A binder for this site on hydroxyquinol 1,2-dioxygenase had to cover a patch of aliphatic and aromatic side chains, largely on strands, while also accommodating exposed backbone groups and loops carrying both positive and negative charges. The chemical problem was to bury nonpolar surface without leaving polar groups unpaired.

Target sequence: MQQTYLASLDNYRKGSIEIIKGQAGHYAMSNVFEVASHAAPYEKVVVGKNLKYVIETLRAEGVSPWFSASHDEFAVAIDGEIDVHFIKPSDGPLVGEETEGSVILEGEPSGQKMGFVRLRRGHQALLPAGAAYRFEARKTGVLLVQTIAGAASVEKWAQICIQ

Starting design, an 86-residue minibinder: DDFPYNVKVYESKSEESTLQFLFLILIVIQIAINEVFNSNLSEKRKKEIISEKKSSLYKIRKILKKYKKEEAENLKIFTEKLLSKL

Here is the predicted structure of the unmutated complex.
């Protein structure tokens, strides 16, 4: 029988924050499941930072707001089964070219529905610049999103890296 | 059963895209290492997975040597820190 125990939203071990350089601008947390479990659904909590670039953990539960960014972002599912739905906007850019990070849209944007990608543990997706995307958890889980820190990014742990 | 954190390491056409991607991959490798250490897998299987992650980290190390940006230097440090745990 299978012998692998893998951490999940429901069954995780406590981890730690790995301070890479002793700086608030450069850290990585190892307990991304614990962070996601305590966050609100789809709250984008920073768990890794390399200057302006961040890795966000999200508890994927139910259907998220629509998001968009003016730059590419990358997602990985590490628990659950999450569909990423895409719209190609019809009415010009949803987010200004100089805006960093994803923006929470007020609703579904006008545009061409482009289908979805289904992510299971270890599966990756590109979130293309200028697209609108929305997550739908078929099974509640956890996403990691690599992006540029922005207004939607929640930085709870930066002060710990000073120590 | 296969261990699911088996991501591929490669370079994109741009330094920026490569560094963003490698940062994500390093975080996934960190998670994978933690999962192996906390698993009930056989010692043989643990060694196989650890060897695979070392190979990925060596590839990342090689790619990062090409780049001088502060972001790349930070990823070199992260890469070495992960290697030191293995």
């Amino acid at each position: 029988m299978q012998q692998t125990y893998l951490a999940s939203l429901d069954n995780y071990r406590k981890g730690s924050i790995e301070i890479i350089k002793g700086q608030a601008g450069h850290y990585a947390m190892s307990n991304v499941f614990e962070v996601a479990s305590h966050a609100a659904p789809y709250e984008k909590v920073v768990v890794g930072k390399n200057l302006k670039y961040v890795i966000e953990t999200l508890r994927a539960e139910g259907v998220s707001p629509w998001f968009s960014a003016s730059h590419d972002e990358f997602a990985v599912a590490i628990d659950g089964e999450i569909d990423v739905h895409f719209i190609k906007p019809s009415d010009g850019p949803l987010v200004g070219e100089e805006t960093e990070g994803s923006v929470i849209l007020e609703g579904e944007p006008s545009g061409q529905k482009m289908g979805f990608v289904r992510l299971r543990r270890g599966h990756q997706a590109l979130l293309p610049a200028g697209a609108a995307y929305r997550f739908e958890a078929r099974k509640t889980g956890v996403l990691l999103v690599q992006t540029i820190a922005g207004a939607a990014s929640v930085e709870k742990w930066a002060q710990i890296c000073i120590q | 059963d296969d261990f699911p954190y088996n991501v591929k390491v490669y370079e994109s056409k741009s330094e920026e895209s490569t560094l963003q991607f490698l940062f994500l991959i390093l975080i996934v490798i960190q998670i994978a290492i933690n999962e192996v250490f906390n698993s009930n897998l056989s010692e043989k299987r643990k060694k196989e997975i650890i060897s695979e992650k070392k190979s990925s980290l060596y590839k990342i190390r090689k790619i990062l040597k090409k780049y001088k940006k502060e972001e790349a230097e930070n990823l070199k440090i992260f890469t070495e820190k992960l290697l030191s745990k293995l």

All structures and binding outcomes described here were computed, and none was measured. The starting design contacted the target through its N-terminal loop, its first and third helices and the loop after helix 1. Each mutant was built on the baseline, the best design at that point, and compared with it. Residues belong to the binder unless assigned to the target.

## Mutant 1: E16R + E70L

E16, in helix 1, formed a salt bridge with target K52 and both hydrogen-bonded to and packed against target Y53. E70, in helix 3, touched target L51. With E16R + E70L in place, the binder was predicted to match the baseline, which was retained. R16 kept only the packing on target Y53, and L70 still met target L51. The salt bridge may have contributed little, or the leucine may have offset its loss.

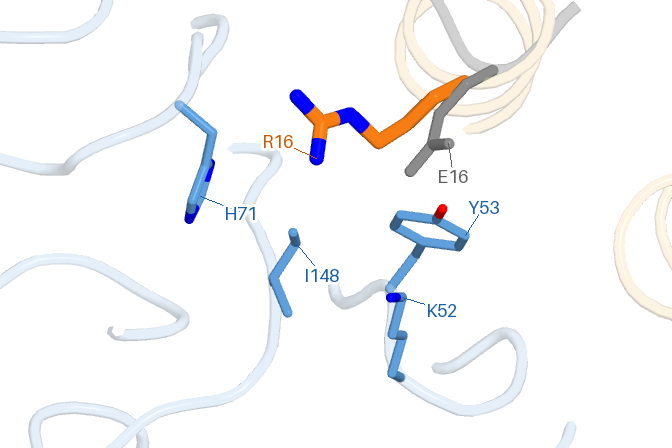
E16R near target K52, Y53, H71 and I148, with the old side chain gray, the new one orange and target residues blue. Dashes in these pictures mark polar contacts in a single prediction; only those that persist from model to model count as bonds in the text.

## Mutant 2: S17G + E35Q

In helix 1, S17 grazed target F74, while E35 lay against target L6 and A7 and hydrogen-bonded to the latter's backbone. The sequence containing S17G + E35Q was predicted to bind about as tightly as the baseline and was set aside. G17 made no lasting contact, and Q35 retained only the packing on target A7. Binder Y5 gained a hydrogen bond to the backbone of target I78, possibly compensating.

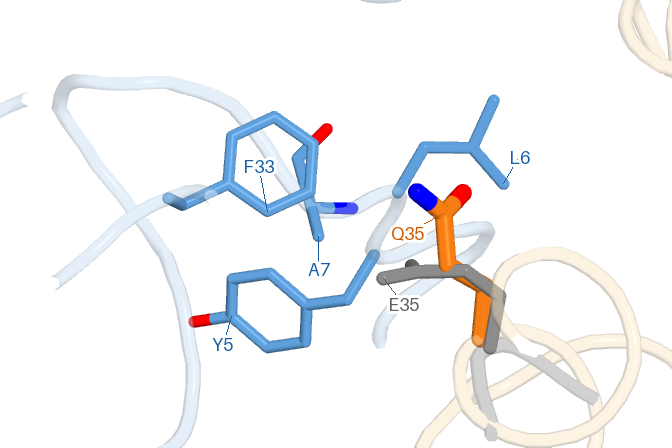
E35Q with target Y5, L6, A7 and F33.

## Mutant 3: I31L + F78V

I31, in helix 1, rested on target V32, and F78, in helix 3, covered target I20 and A28. After I31L + F78V, the predicted affinity was about the same, so the baseline stood. L31 reached target I78 as well as V32, whereas the smaller V78 touched only target I20. Both positions stayed nonpolar, and packing gained at one may have balanced packing lost at the other.

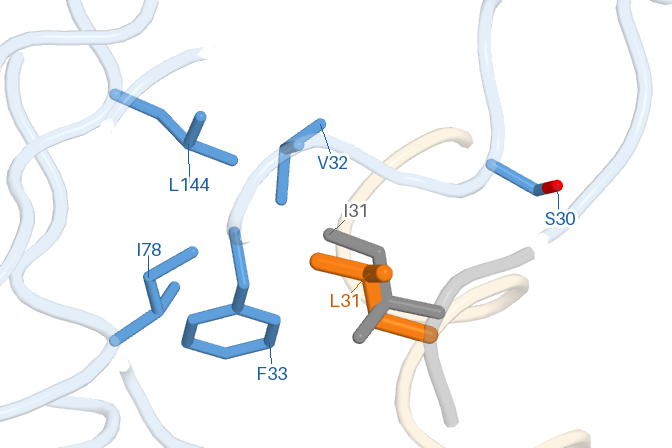
I31L among target S30, V32, F33, I78 and L144.

## Mutant 4: I27W + N74F

I27, in helix 1, contacted target A28 and I55. N74, in helix 3, hydrogen-bonded to target K21 and N50 and leaned on target H26. I27W + N74F was binding-neutral in the model and was not kept. W27 extended its reach to target M29, V32, V47, G48 and L144, while F74 packed on target H26, Y27 and N50 without hydrogen bonds. L24 and I31 lost contact with target V76 and V32, respectively, suggesting that the added bulk partly displaced existing packing.

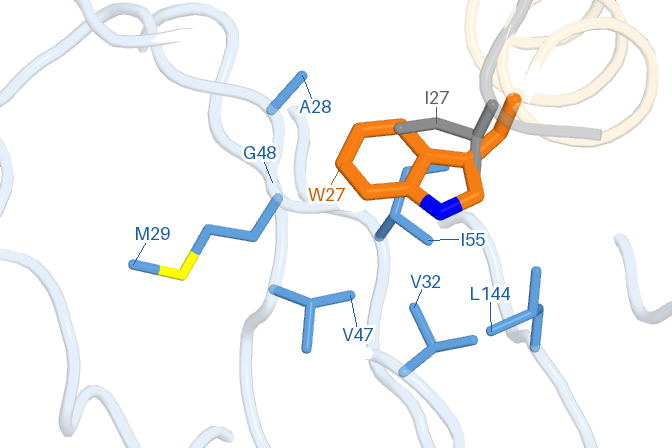
I27W among target A28, M29, V32, V47, G48, I55 and L144.

## Mutant 5: F3E + K81R

F3, in the N-terminal loop, touched target L6, and K81, in helix 3, hydrogen-bonded to the backbone of target I19. Relative to the baseline, F3E + K81R was expected to bind about equally well and was dropped. R81 preserved the hydrogen bond, as suits another long, basic donor. E3 only brushed target L6 and R121, so the original ring's contact appeared dispensable.

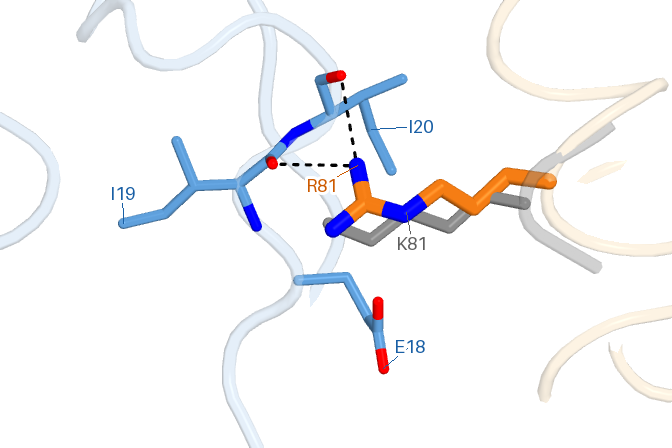
K81R beside target E18, I19 and I20.

## Mutant 6: D1A + L41F

D1 had no persistent target contact, and L41, in the loop after helix 1, touched target T4. With D1A + L41F in place, the binder scored level with the baseline in predicted binding and was not adopted. Neither new residue engaged the target consistently, which suggested that these peripheral positions contributed little.

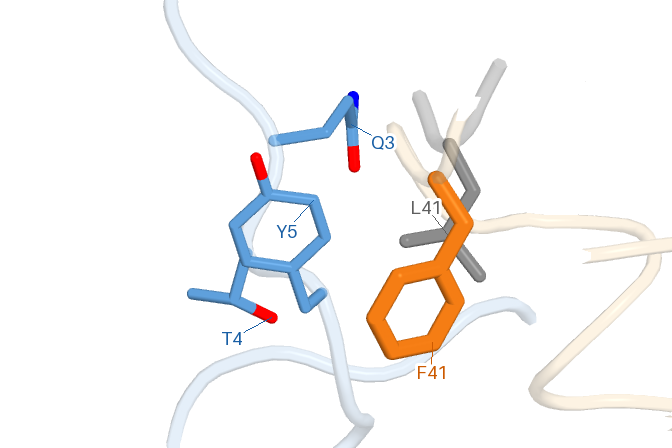
L41F near target Q3, T4 and Y5.

## Mutant 7: D1E + I31E

D1 made no regular contact with the target, while I31 lay on target V32. The sequence containing D1E + I31E was predicted to bind more loosely and was rejected. E1 remained unengaged, E31 sat against target V32 and F33, and the salt bridge from E16 to target K52 disappeared. The likelier cause was I31E, since a carboxylate among nonpolar side chains gives up water without gaining a partner, although this substitution was not tested alone.

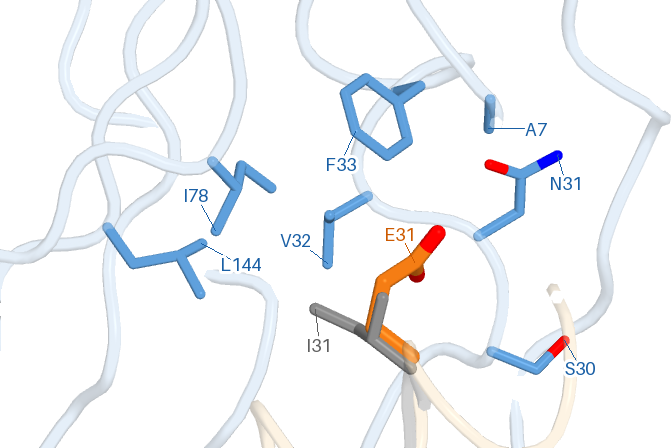
I31E with target A7, S30, V32, F33, I78 and L144.

## Mutant 8: I31Y + E35M

I31 contacted target V32, and E35 combined packing on target L6 and A7 with a hydrogen bond to the A7 backbone. After I31Y + E35M, the computed affinity was essentially unchanged, as was the baseline. Y31 spanned target V32, F33 and I78, and M35 kept the packing without the hydrogen bond. Position 31 thus seemed to accept uncharged side chains of different sizes, with no evident reward for extra bulk.

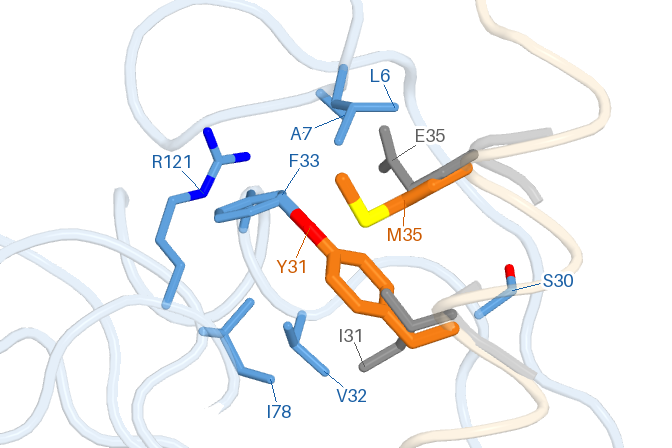
I31Y + E35M with target L6, A7, S30, V32, F33, I78 and R121.

## Mutant 9: F23Y + E35H

F23, in helix 1, nestled against target G48, K49, N50, Y53, V54 and I55, while E35 engaged target L6 and A7. F23Y + E35H was a predicted loss for binding and was discarded. Y23 kept the ring's contacts and added hydrogen bonds to the backbone of target Y27 and K49. H35 moved over to target Y5, packing on it and bonding to its backbone.

The contacts alone did not explain the decline. Burying a hydroxyl in a snug site may have cost more than its bonds returned. Alternatively, leaving target A7, which both glutamine and methionine at position 35 had still touched, may have mattered.

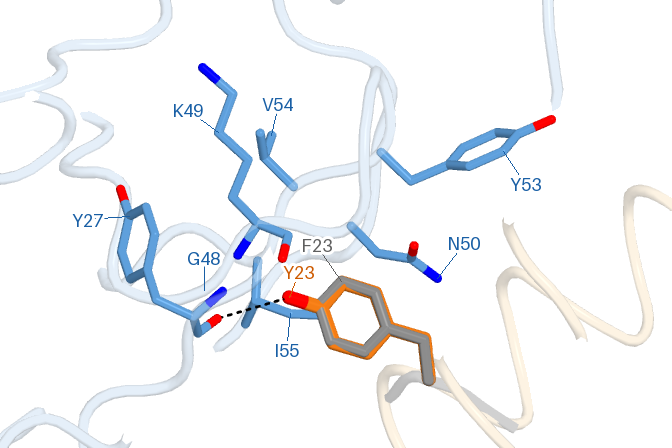
F23Y among target Y27, G48, K49, N50, Y53, V54 and I55.

## Mutant 10: F3M + N38R

F3 lay against target L6, and N38, in helix 1, against target R13. Compared with the baseline, F3M + N38R was predicted to bind similarly and was not carried forward. M3 had no stable contact. R38 still packed on target R13 and gained a hydrogen bond to the backbone of target K14, a benefit perhaps cancelled by the closeness of the two arginines' positive charges.

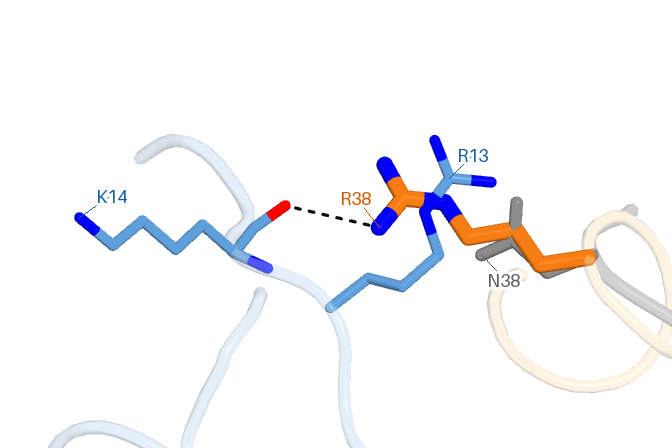
N38R beside target R13 and K14.

## Mutant 11: E70K + E71N

In helix 3, E70 touched target L51, while E71 packed on target N50, L51 and Y53 and made a backbone hydrogen bond to N50. With E70K + E71N in place, the modelled binder equalled the baseline, which remained in use. K70 still met target L51, and N71 kept the backbone bond but packed only on target Y53. Neither negative charge appeared essential, plausibly because these contacts relied on carbon and main-chain atoms.

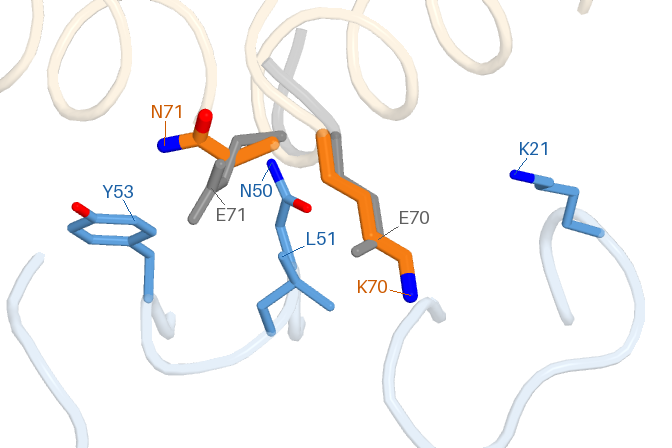
E70K + E71N with target K21, N50, L51 and Y53.

## Mutant 12: I27V + S39E

I27 bridged target A28 and I55, and the loop residue S39 skimmed target Y5. The sequence containing I27V + S39E bound with little change in predicted tightness and was not retained. V27 touched only target I55, and E39 found no regular partner. Taken with the tryptophan mutant, this suggested that size alone was not decisive at position 27.

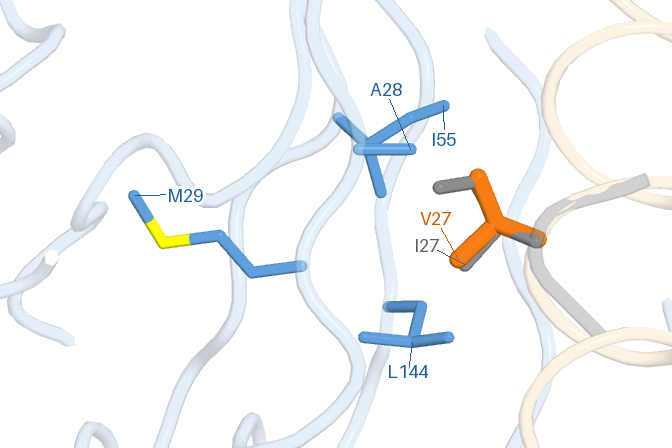
I27V with target A28, M29, I55 and L144.

## Mutant 13: N74H + K85R

N74 hydrogen-bonded to target K21 and N50 and touched target H26, while K85, near the end of helix 3, formed a salt bridge with target E18. After N74H + K85R, the expected affinity was about the same, and the baseline was kept. H74 bonded to target H26 and N50 and also reached target L51, but R85 made no sustained contact. The lost salt bridge may have been worth little at this edge, where water would compete for both charges.

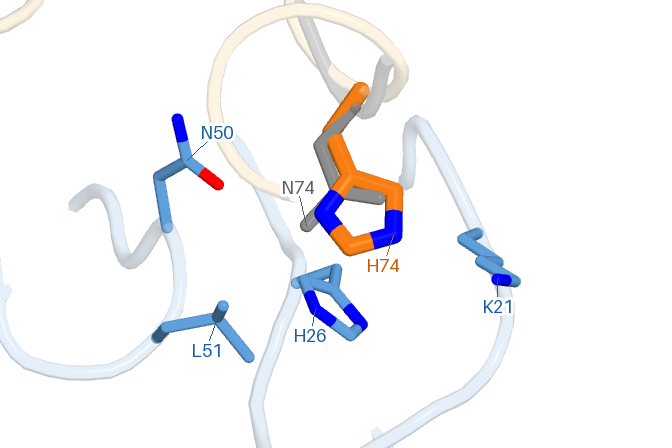
N74H with target K21, H26, N50 and L51.

## Mutant 14: Y5F + N74G

Binder Y5, in the N-terminal loop, packed on target I78 and R121, and N74 engaged target K21, H26 and N50. Y5F + N74G was predicted to be neutral for binding and was left behind. F5 stayed on target I78. G74 had only glancing contacts, although neighbouring L75 now touched target N50. With phenylalanine, histidine and glycine all tolerated, position 74 seemed to require no particular side chain.

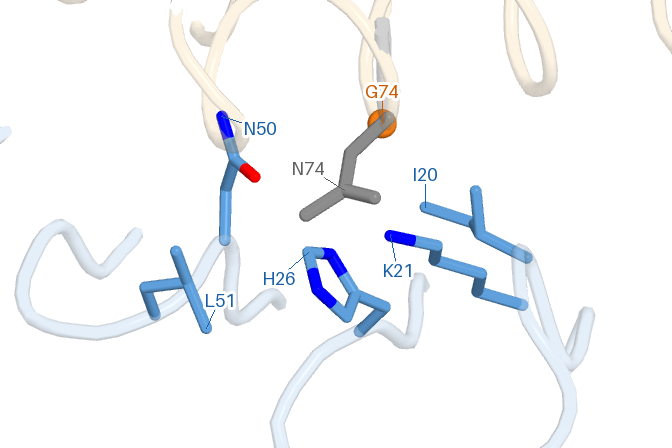
N74G near target I20, K21, H26, N50 and L51.

## Mutant 15: I27H + F78Q

I27 and F78 both made nonpolar contact with target A28, with I27 also on target I55 and F78 on target I20. Relative to the baseline, I27H + F78Q was predicted to bind better, and it became the new baseline. H27 kept both contacts, added target V47 and hydrogen-bonded to the backbone of target M29, a bond that Q30 relinquished. Q78 stayed on target I20 and hydrogen-bonded to target H26.

Each new side chain combined packing with a polar partner, which the nonpolar replacements at these positions had not done. That probably explained the gain, though the two contributions could not be separated.

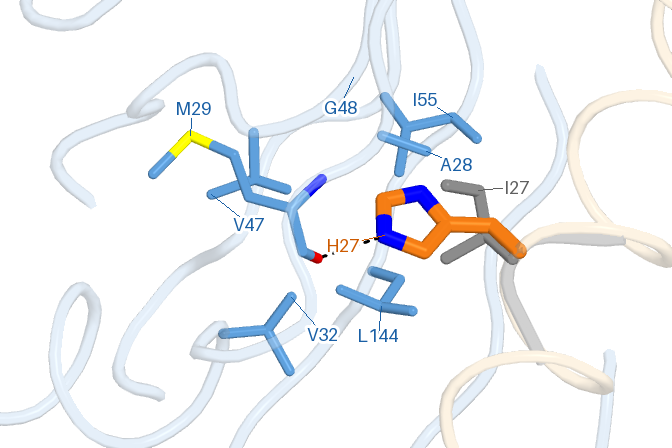
I27H among target A28, M29, V32, V47, G48, I55 and L144.

## Mutant 16: S56A + K81Y

S56, in helix 2, had no consistent target contact, and in the current baseline K81 only grazed target I20. With S56A + K81Y in place, the binder outperformed the baseline in predicted binding and replaced it. Y81 laid its ring on target I20 and hydrogen-bonded to target E18, a pairing that neither lysine nor arginine had shown. This was the more direct explanation, but A56, though still away from the target, could have helped by stabilizing its helix.

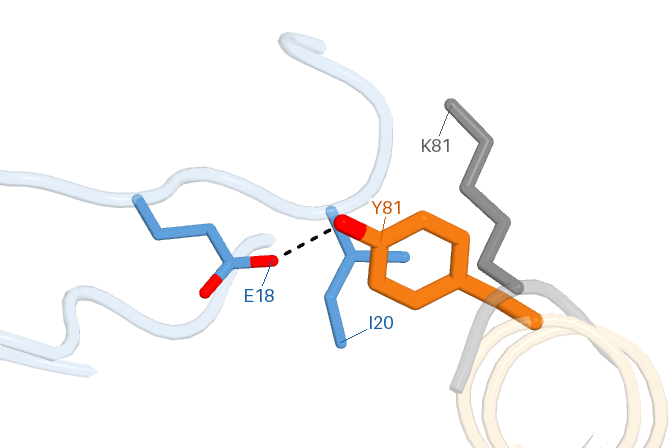
K81Y beside target E18 and I20.

## Mutant 17: E16D + F21L

E16 still engaged target K52 and Y53, and F21, in helix 1, now rested on target F74. The sequence containing E16D + F21L was predicted to bind as tightly as the baseline and was not adopted. The shorter D16 kept only the hydrogen bond to target Y53, while L21 preserved the nonpolar contact with target F74. As with E16R, the salt bridge to target K52 appeared expendable.

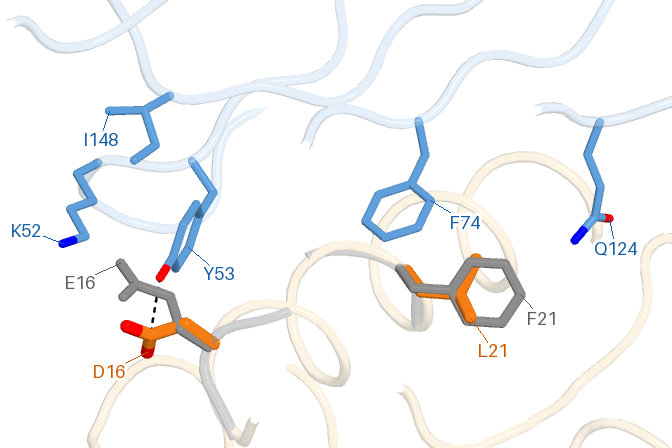
E16D + F21L with target K52, Y53, F74, Q124 and I148.

## Final design and site preferences

The best design was mutant 16, carrying I27H + S56A + F78Q + K81Y. It was predicted to bind better than the starting design, with a confidently modelled interface.

Final sequence: DDFPYNVKVYESKSEESTLQFLFLILHVIQIAINEVFNSNLSEKRKKEIISEKKSALYKIRKILKKYKKEEAENLKIQTEYLLSKL

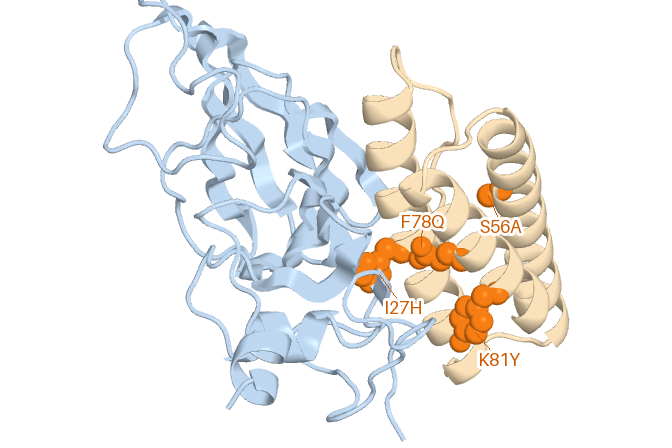
The final complex, with the target pale blue, the binder pale orange and side chains that differ from the start shown as orange spheres.

The predictions favored a mostly nonpolar core on helix 1. F23 lay against target G48 to N50 and Y53 to I55, L24 against target I55 and F74 to V76, and a hydrophobic residue at position 31 against target V32. Q20 added hydrogen bonds to target Q146 and the D72 backbone. Q20 and L24 were never varied, so their importance was inferred from contacts alone.

Beside this core, the predictions favored side chains that both packed and hydrogen-bonded: histidine at 27 for the target M29 backbone, glutamine at 78 for target I20 and H26, and tyrosine at 81 for target I20 and E18. Positions 3, 16, 38, 41, 70, 71, 74 and 85 were permissive, and neither extra bulk nor the outlying salt bridges brought a clear predicted benefit. The changes to avoid were a negative charge at position 31, the probable cause of one predicted loss, and the combination F23Y + E35H, whose added hydrogen bonds did not prevent the other.